# Mutating a minibinder against ClpS

The target was the ATP-dependent Clp protease adapter protein ClpS from Chloroflexota.

Target sequence: MSASDVWHETDTGRETGTDFDEAIEPRVKVFIHNDDVTPYDFVVIILQRFFGLNLLQAEHVTYIAHVSGRAYVTTLPKSEAEKRVGQAHFAAGLEGYPLTFTIEPE

Starting binder sequence: MEERARELAELVRRKLSRKDLKIFKAHLQFFVNELEEIGPDWEEVKRELRESLVFNLDIPKEDAEEIVSKVLRSAKNGEEFIELARLIRKLIPF

This is the structural model for those sequences.
Amino acid sequence: MSASDVWHETDTGRETGTDFDEAIEPRVKVFIHNDDVTPYDFVVIILQRFFGLNLLQAEHVTYIAHVSGRAYVTTLPKSEAEKRVGQAHFAAGLEGYPLTFTIEPE
Amino acid sequence: MEERARELAELVRRKLSRKDLKIFKAHLQFFVNELEEIGPDWEEVKRELRESLVFNLDIPKEDAEEIVSKVLRSAKNGEEFIELARLIRKLIPF
């Protein structure tokens, strides 16, 4: 696979390992943290886009984070949470915002 | 309503730290604001309140669920929820 990535696919090797591991993955809680830089509307958009919250949910989470310093976002399988947190951090980084999410055990 | 509000206030003061009382009151205030505007219906508010309180309060889950249940039994609709929240703010002034 290293040098000849185009030729790596086999039906049997990929199918069994990946799907089974995801089925038993532990779930984790995602939290968002308040900061004094990131605009409210940007936070709402990030929550909707990367965490699938509807408008009410996203506005609520943003409000609680503002009032309390942090807020619960959602619970996801660990690998999915890491992926979405990474995407959110990358998107915020492109705008220069210090927006931060953390992951905690369920 | 006044009696239900006093019972709820006593419950949350007994179970919640000052930090979590602030979080609890913020939940009530957010949904009061939404219900007073053209916004979500009472059924949607109930669903979101339950999920959010349980995961934002730093207490055993069973205690958070008890608090949520008391809120939802104390207000039959959006108007009663607004009244309940106003009374709680008065009873827990910080």

All structures and effects on binding described here came from computation, not experiment.

## 1. Pro40Tyr/Phe55Trp

In the starting design, the first template, loop residue Pro40 lay against target Leu56, and Phe55 in helix 3 against target Tyr72. The candidate ranked worse. Both larger rings kept these partners, and Trp55 also reached target Lys29, so extra bulk apparently did not improve the fit.

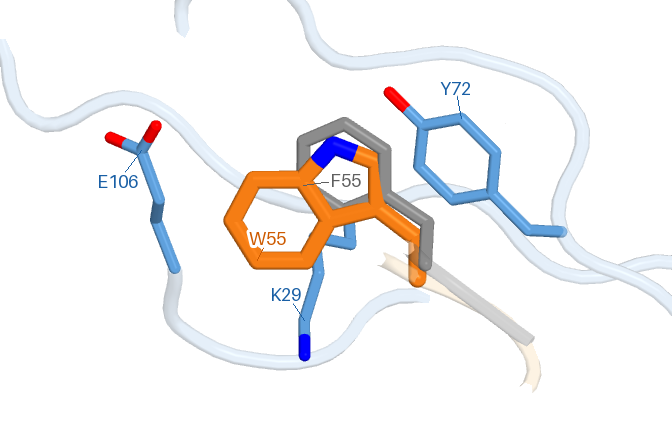
Phe55Trp with target Lys29, Tyr72 and Glu106, showing the old side chain in gray, the new one in orange and target residues in blue. These views use one predicted model apiece and draw its polar contacts as dashes; only those that persist from model to model count as bonds in the text.

## 2. Ile23Ala

Binder Ile23, in helix 2, rested on target Ser68. With alanine there, the design ranked worse. Ala23 only grazed the serine, while binder Lys22 and His27 lost their packing on target Val67 and His60, respectively. A methyl group was probably too small to support this end of the helix.

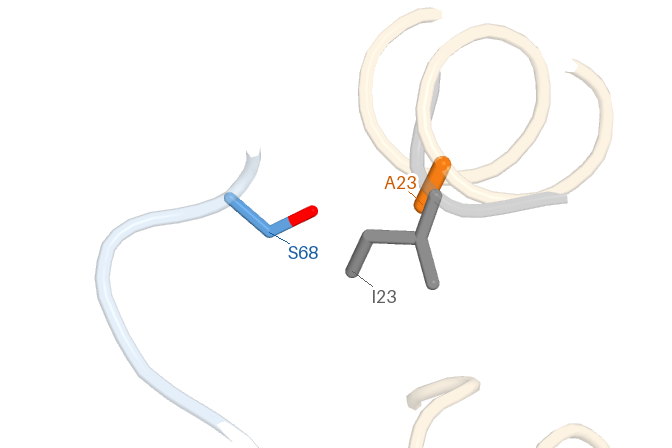
Ile23Ala beside target Ser68.

## 3. Arg73Gly

Binder Arg73 sat in helix 4, without any lasting target contact. The mutant ranked better and became the template. Glycine made no steady contact either, and binder Lys22 slipped off target Val67, so the contacts did not explain the gain.

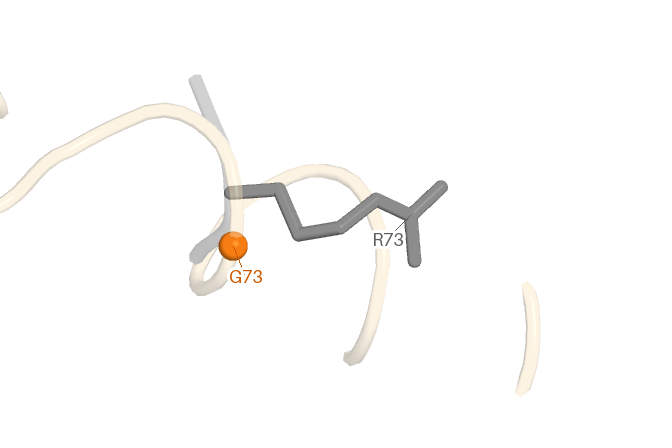
Arg73Gly, with no target residue near enough to draw.

## 4. Ser52His

Ser52, in the binder's helix 3, just brushed target His60. Histidine ranked better and was carried forward. Its ring packed against target His60 and Tyr72, and it hydrogen-bonded to the Tyr72 backbone. A flat, polar side chain likely filled space that serine had left open.

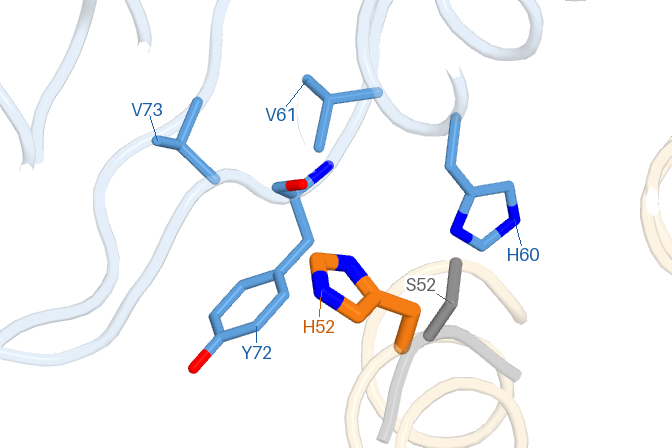
Ser52His among target His60, Val61, Tyr72 and Val73.

## 5. Glu51Arg/Phe55Asn

In helix 3, Glu51 scarcely reached target Tyr72, while Phe55 lay against target Lys29 and Tyr72. Together the mutations ranked better, giving a new template.

Arg51 packed on Tyr72, despite the like charge of target Arg27 nearby. Asn55 hydrogen-bonded to Lys29 and touched target Phe31 and Tyr72. The binder also shifted, moving its Ala26 from target Val67 to Tyr63, and its Phe30 from target Glu59 and Tyr63 to Gln57. An amide may have suited the lysine better than a phenyl ring did, but neither mutation was tested alone.

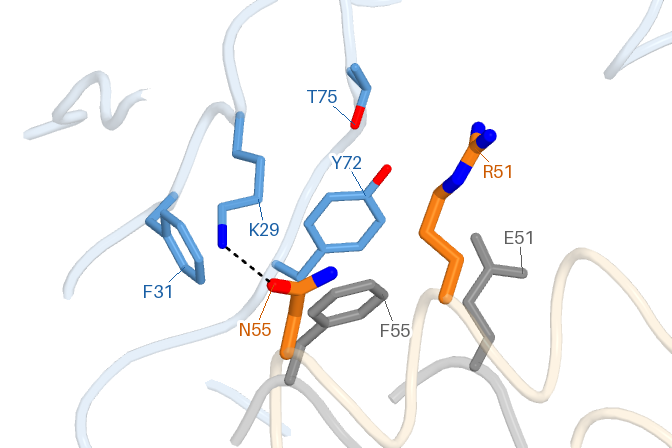
Glu51Arg/Phe55Asn with target Lys29, Phe31, Tyr72 and Thr75.

## 6. Phe30Asn/Asn55Ile/Asn56Met

Phe30, in helix 2, covered target Leu56, Gln57 and His60. In helix 3, Asn55 bonded to target Lys29, while Asn56 touched target Ile64 and bonded to the backbone of target Tyr72.

This candidate ranked far worse, and no reliable binding arrangement was predicted. Removing an aromatic ring along with the hydrogen-bonding amides plausibly undermined both helices, though the blame could not be divided.

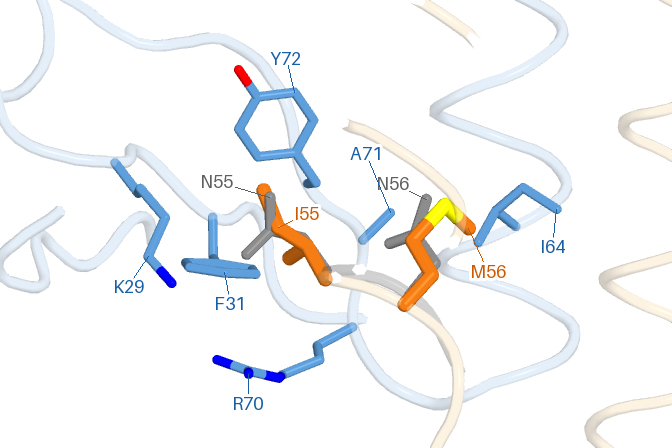
Asn55Ile/Asn56Met laid onto the template's pose, with target Lys29, Phe31, Ile64 and Tyr72.

## 7. Glu37Ile/His52Leu

Glu37 in helix 2 leaned on target Leu56, and binder His52 on target Tyr72. Replacing both gave a design that ranked far worse. Ile37 found no steady partner, Leu52 met target Ile64 instead of Tyr72, and the binder moved. Losing the histidine ring may have mattered, although the Glu37 mutation could also have contributed.

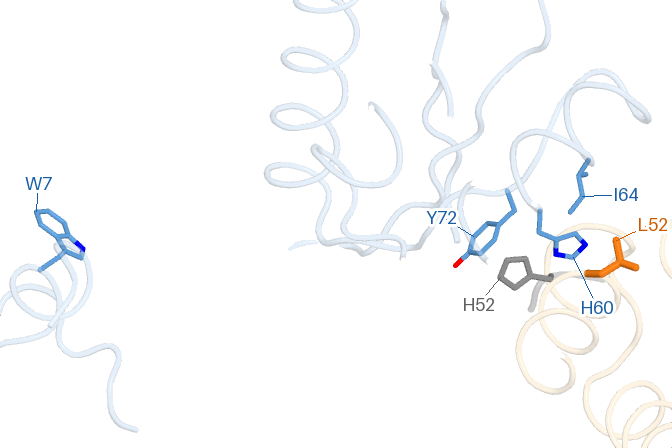
His52Leu with target Trp7, His60, Ile64 and Tyr72.

## 8. His27Thr/Glu34Phe/Glu48Met

In helix 2, His27 hydrogen-bonded to target His60 and packed on it and Ile64, while Glu34 skimmed target Asn54, Leu56 and Gln57. Glu48 in helix 3 had no stable partner. The triple mutant ranked far worse.

Thr27 kept the hydrogen bond but lost Ile64. Phe34 met Leu56, and Met48 reached Leu56, Gln57 and His60, yet the binder shifted and its Arg51 left target Tyr72. The added hydrophobic contacts may have come at the cost of the overall fit.

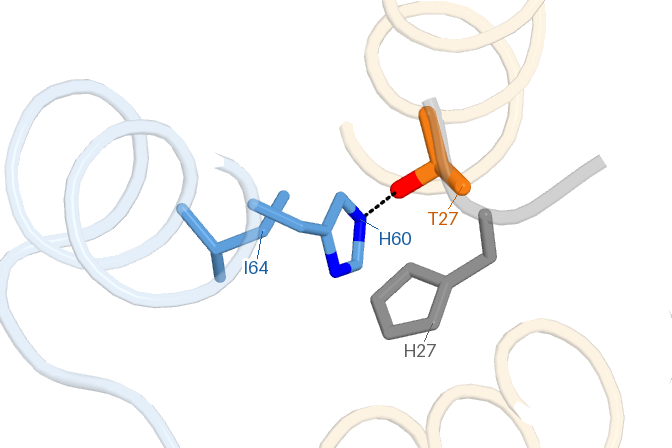
His27Thr with target His60 and Ile64.

## 9. Asp20Asn

Binder Asp20, in helix 2, had no persistent contact with the target. The ranking was essentially unchanged, and the template stayed. Asn20 also lacked a partner, which probably made the charge unimportant, although binder Ile23 lost touch with target Ser68.

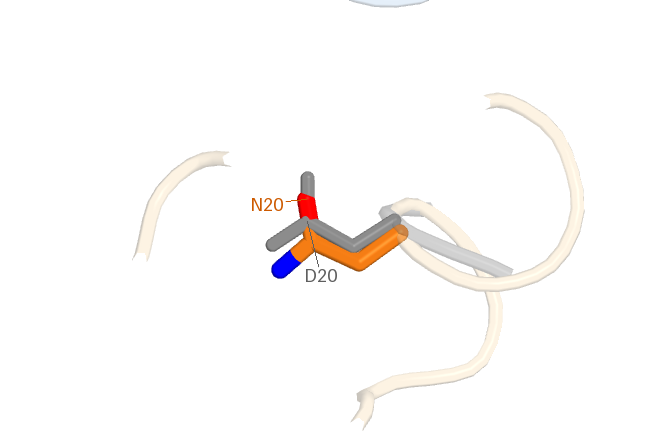
Asp20Asn, with no target residue within drawing range.

## 10. Asn56Ser

Binder Asn56 linked a target helix and strand, packing on Ile64 and hydrogen-bonding to the Tyr72 backbone. Serine ranked far worse. It made only glancing contact with Tyr72, both interactions vanished, and helix 2 settled differently on the target. Polarity alone seemed insufficient here: the amide's reach and geometry probably held the binder in register.

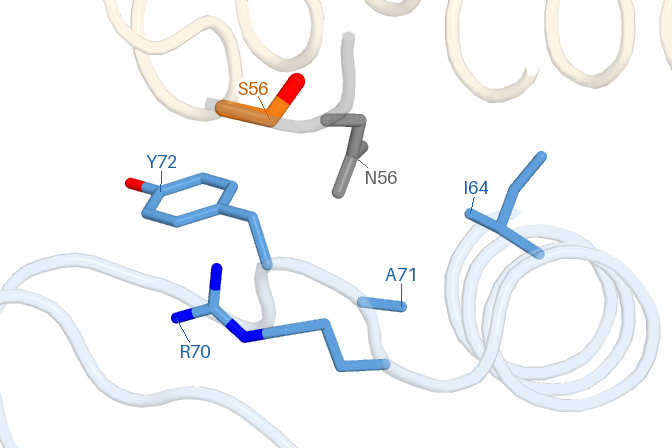
Asn56Ser with target Ile64, Arg70, Ala71 and Tyr72.

## 11. His27Ala/Glu34Ile

Binder His27 spanned target His60 and Ile64, whereas binder Glu34 only lightly touched the area around target Leu56. The pair of mutations ranked far worse. Ile34 packed on Leu56, but Ala27 lost the hydrogen bond and hardly reached either partner, and the pose changed. As in candidate 8, a smaller residue 27 was a plausible cause, confounded by a mutation at 34.

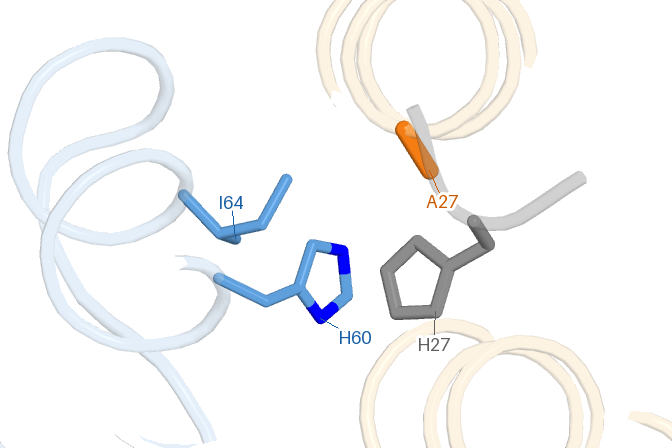
His27Ala with target His60 and Ile64.

## 12. Phe30Leu/Asn55Trp

Binder Phe30 lay across target Leu56, Gln57 and His60, and binder Asn55 bonded to target Lys29 beside Phe31 and Tyr72. The result ranked far worse than the template. Leu30 no longer reached Gln57, and Trp55 packed on Lys29, Phe31 and Tyr72 without the hydrogen bond. Binder Ala26 also left target Tyr63. Either the smaller surface at 30 or the lost bond at 55 could have been responsible.

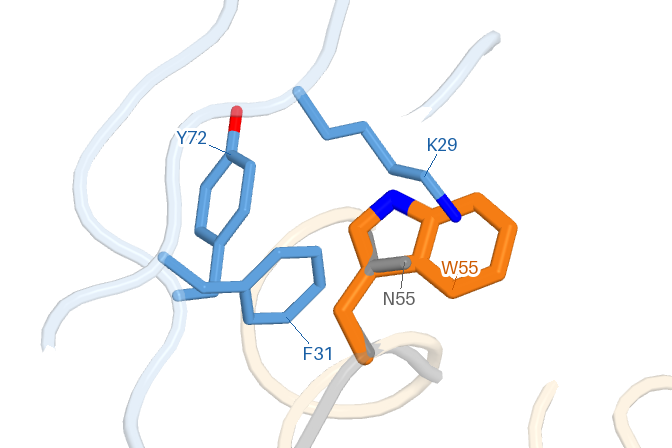
Asn55Trp with target Lys29, Phe31 and Tyr72.

## 13. Ile23Val/Asn33Arg/Glu34Met

Along helix 2, Ile23 touched target Ser68, Asn33 had no regular partner, and Glu34 grazed target Asn54, Leu56 and Gln57. This combination ranked better and took over as the template.

Val23 packed on target Ile64, while binder Lys19 picked up Ser68. Arg33 reached Leu56, and Met34 settled on Leu56 and Gln57. Long, flexible side chains may have wrapped the hydrophobic leucine well, but no single mutation could be credited.

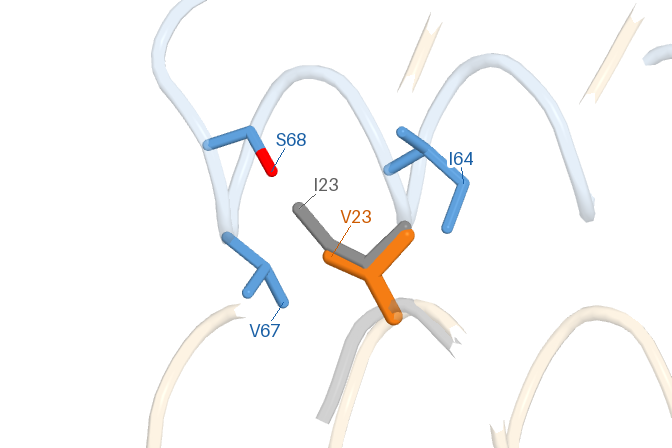
Ile23Val with target Ile64, Val67 and Ser68.

## 14. Ala26Tyr/His27Thr/Asn56Val

Binder Ala26 sat against target Tyr63, binder His27 engaged target His60 and Ile64, and binder Asn56 joined Ile64 to the target's Tyr72 backbone. The candidate ranked far worse.

Tyr26 touched both Tyr63 and Ile64, but Thr27 barely met His60 and Val56 merely packed on Tyr72. The hydrogen bonds from 27 and 56 were gone, and the binder was displaced. Given candidate 10, losing Asn56 may have been enough by itself.

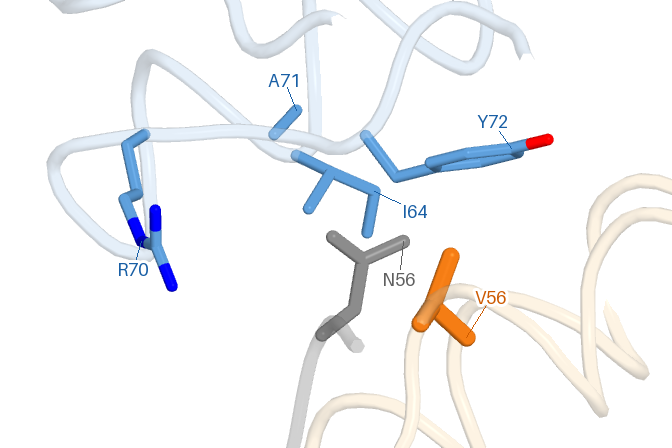
Asn56Val with target Ile64, Arg70, Ala71 and Tyr72.

## 15. His52Ser/Asn55Leu

Binder His52 and Asn55 both packed on target Tyr72, with Asn55 also touching target Phe31 and bonding to Lys29. Mutated together, they ranked far worse. The pose shifted, and Ser52 bonded to target His60 but left Tyr72, while Leu55 retained only Tyr72. Helix 3 probably lost much of its hold on the target's strands.

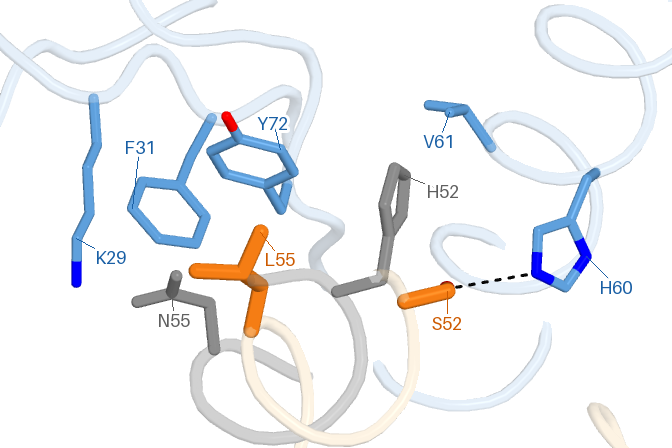
His52Ser/Asn55Leu with target Lys29, Phe31, His60, Val61 and Tyr72.

## 16. Arg51Asp

Binder Arg51 rested on target Tyr72, close to the positively charged target Arg27. Aspartate ranked about the same and was not adopted. It kept the Tyr72 contact and removed the like-charge pairing, while binder Lys19 lost target Val67. Charge seemed to matter little here, which hinted that Asn55 was the more useful mutation in candidate 5.

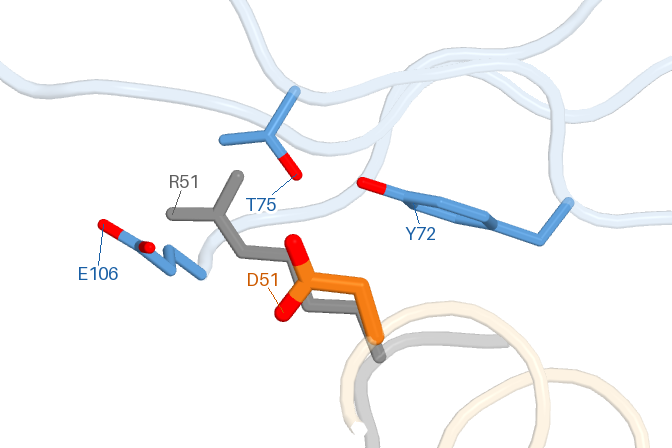
Arg51Asp with target Tyr72, Thr75 and Glu106.

## What the predictions favored

The best design was candidate 13, carrying Ile23Val/Asn33Arg/Glu34Met/Glu51Arg/Ser52His/Phe55Asn/Arg73Gly. It ranked far better than the starting design, and its interface was predicted with confidence.

Final binder sequence: MEERARELAELVRRKLSRKDLKVFKAHLQFFVRMLEEIGPDWEEVKRELRRHLVNNLDIPKEDAEEIVSKVLGSAKNGEEFIELARLIRKLIPF

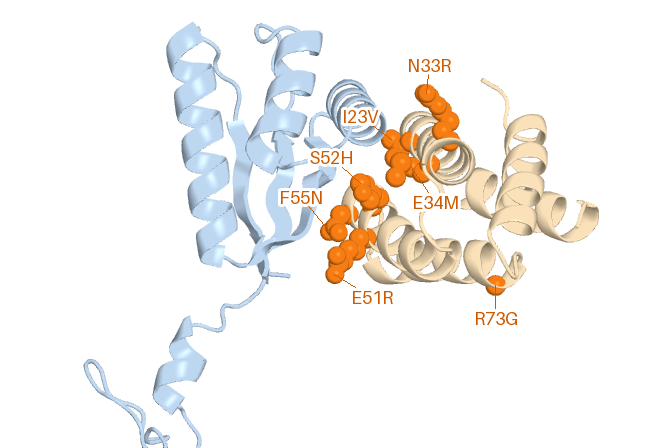
The final complex, with the target in pale blue, the binder in pale orange and side chains that differ from the start as orange spheres.

On the target's strands, the predictions favored polar side chains from helix 3 that could also pack. Asn56 had the clearest support, bonding to the target's Tyr72 backbone while touching Ile64. His52 supplied a ring against Tyr72, and Asn55 an amide for target Lys29. Binder position 51 accepted either charge.

Along the target's helix, the favored binder had histidine at 27 for His60 and Ile64, and phenylalanine at 30 for Leu56, Gln57 and His60, although both were only ever mutated alongside other residues. Position 23 did best with a branched hydrophobic side chain. Binder Arg33, Met34, Glu37 and Ile38 gathered around target Leu56, while binder Lys19 covered target Val67 and Ser68, and binder Ala26 met target Tyr63.

The predictions argued against shortening binder residue 23 to alanine or 56 to serine. They also disfavored every combination that shrank binder His27 or Phe30, or traded His52, Asn55 or Asn56 for a hydrophobic residue, even when it made new contacts.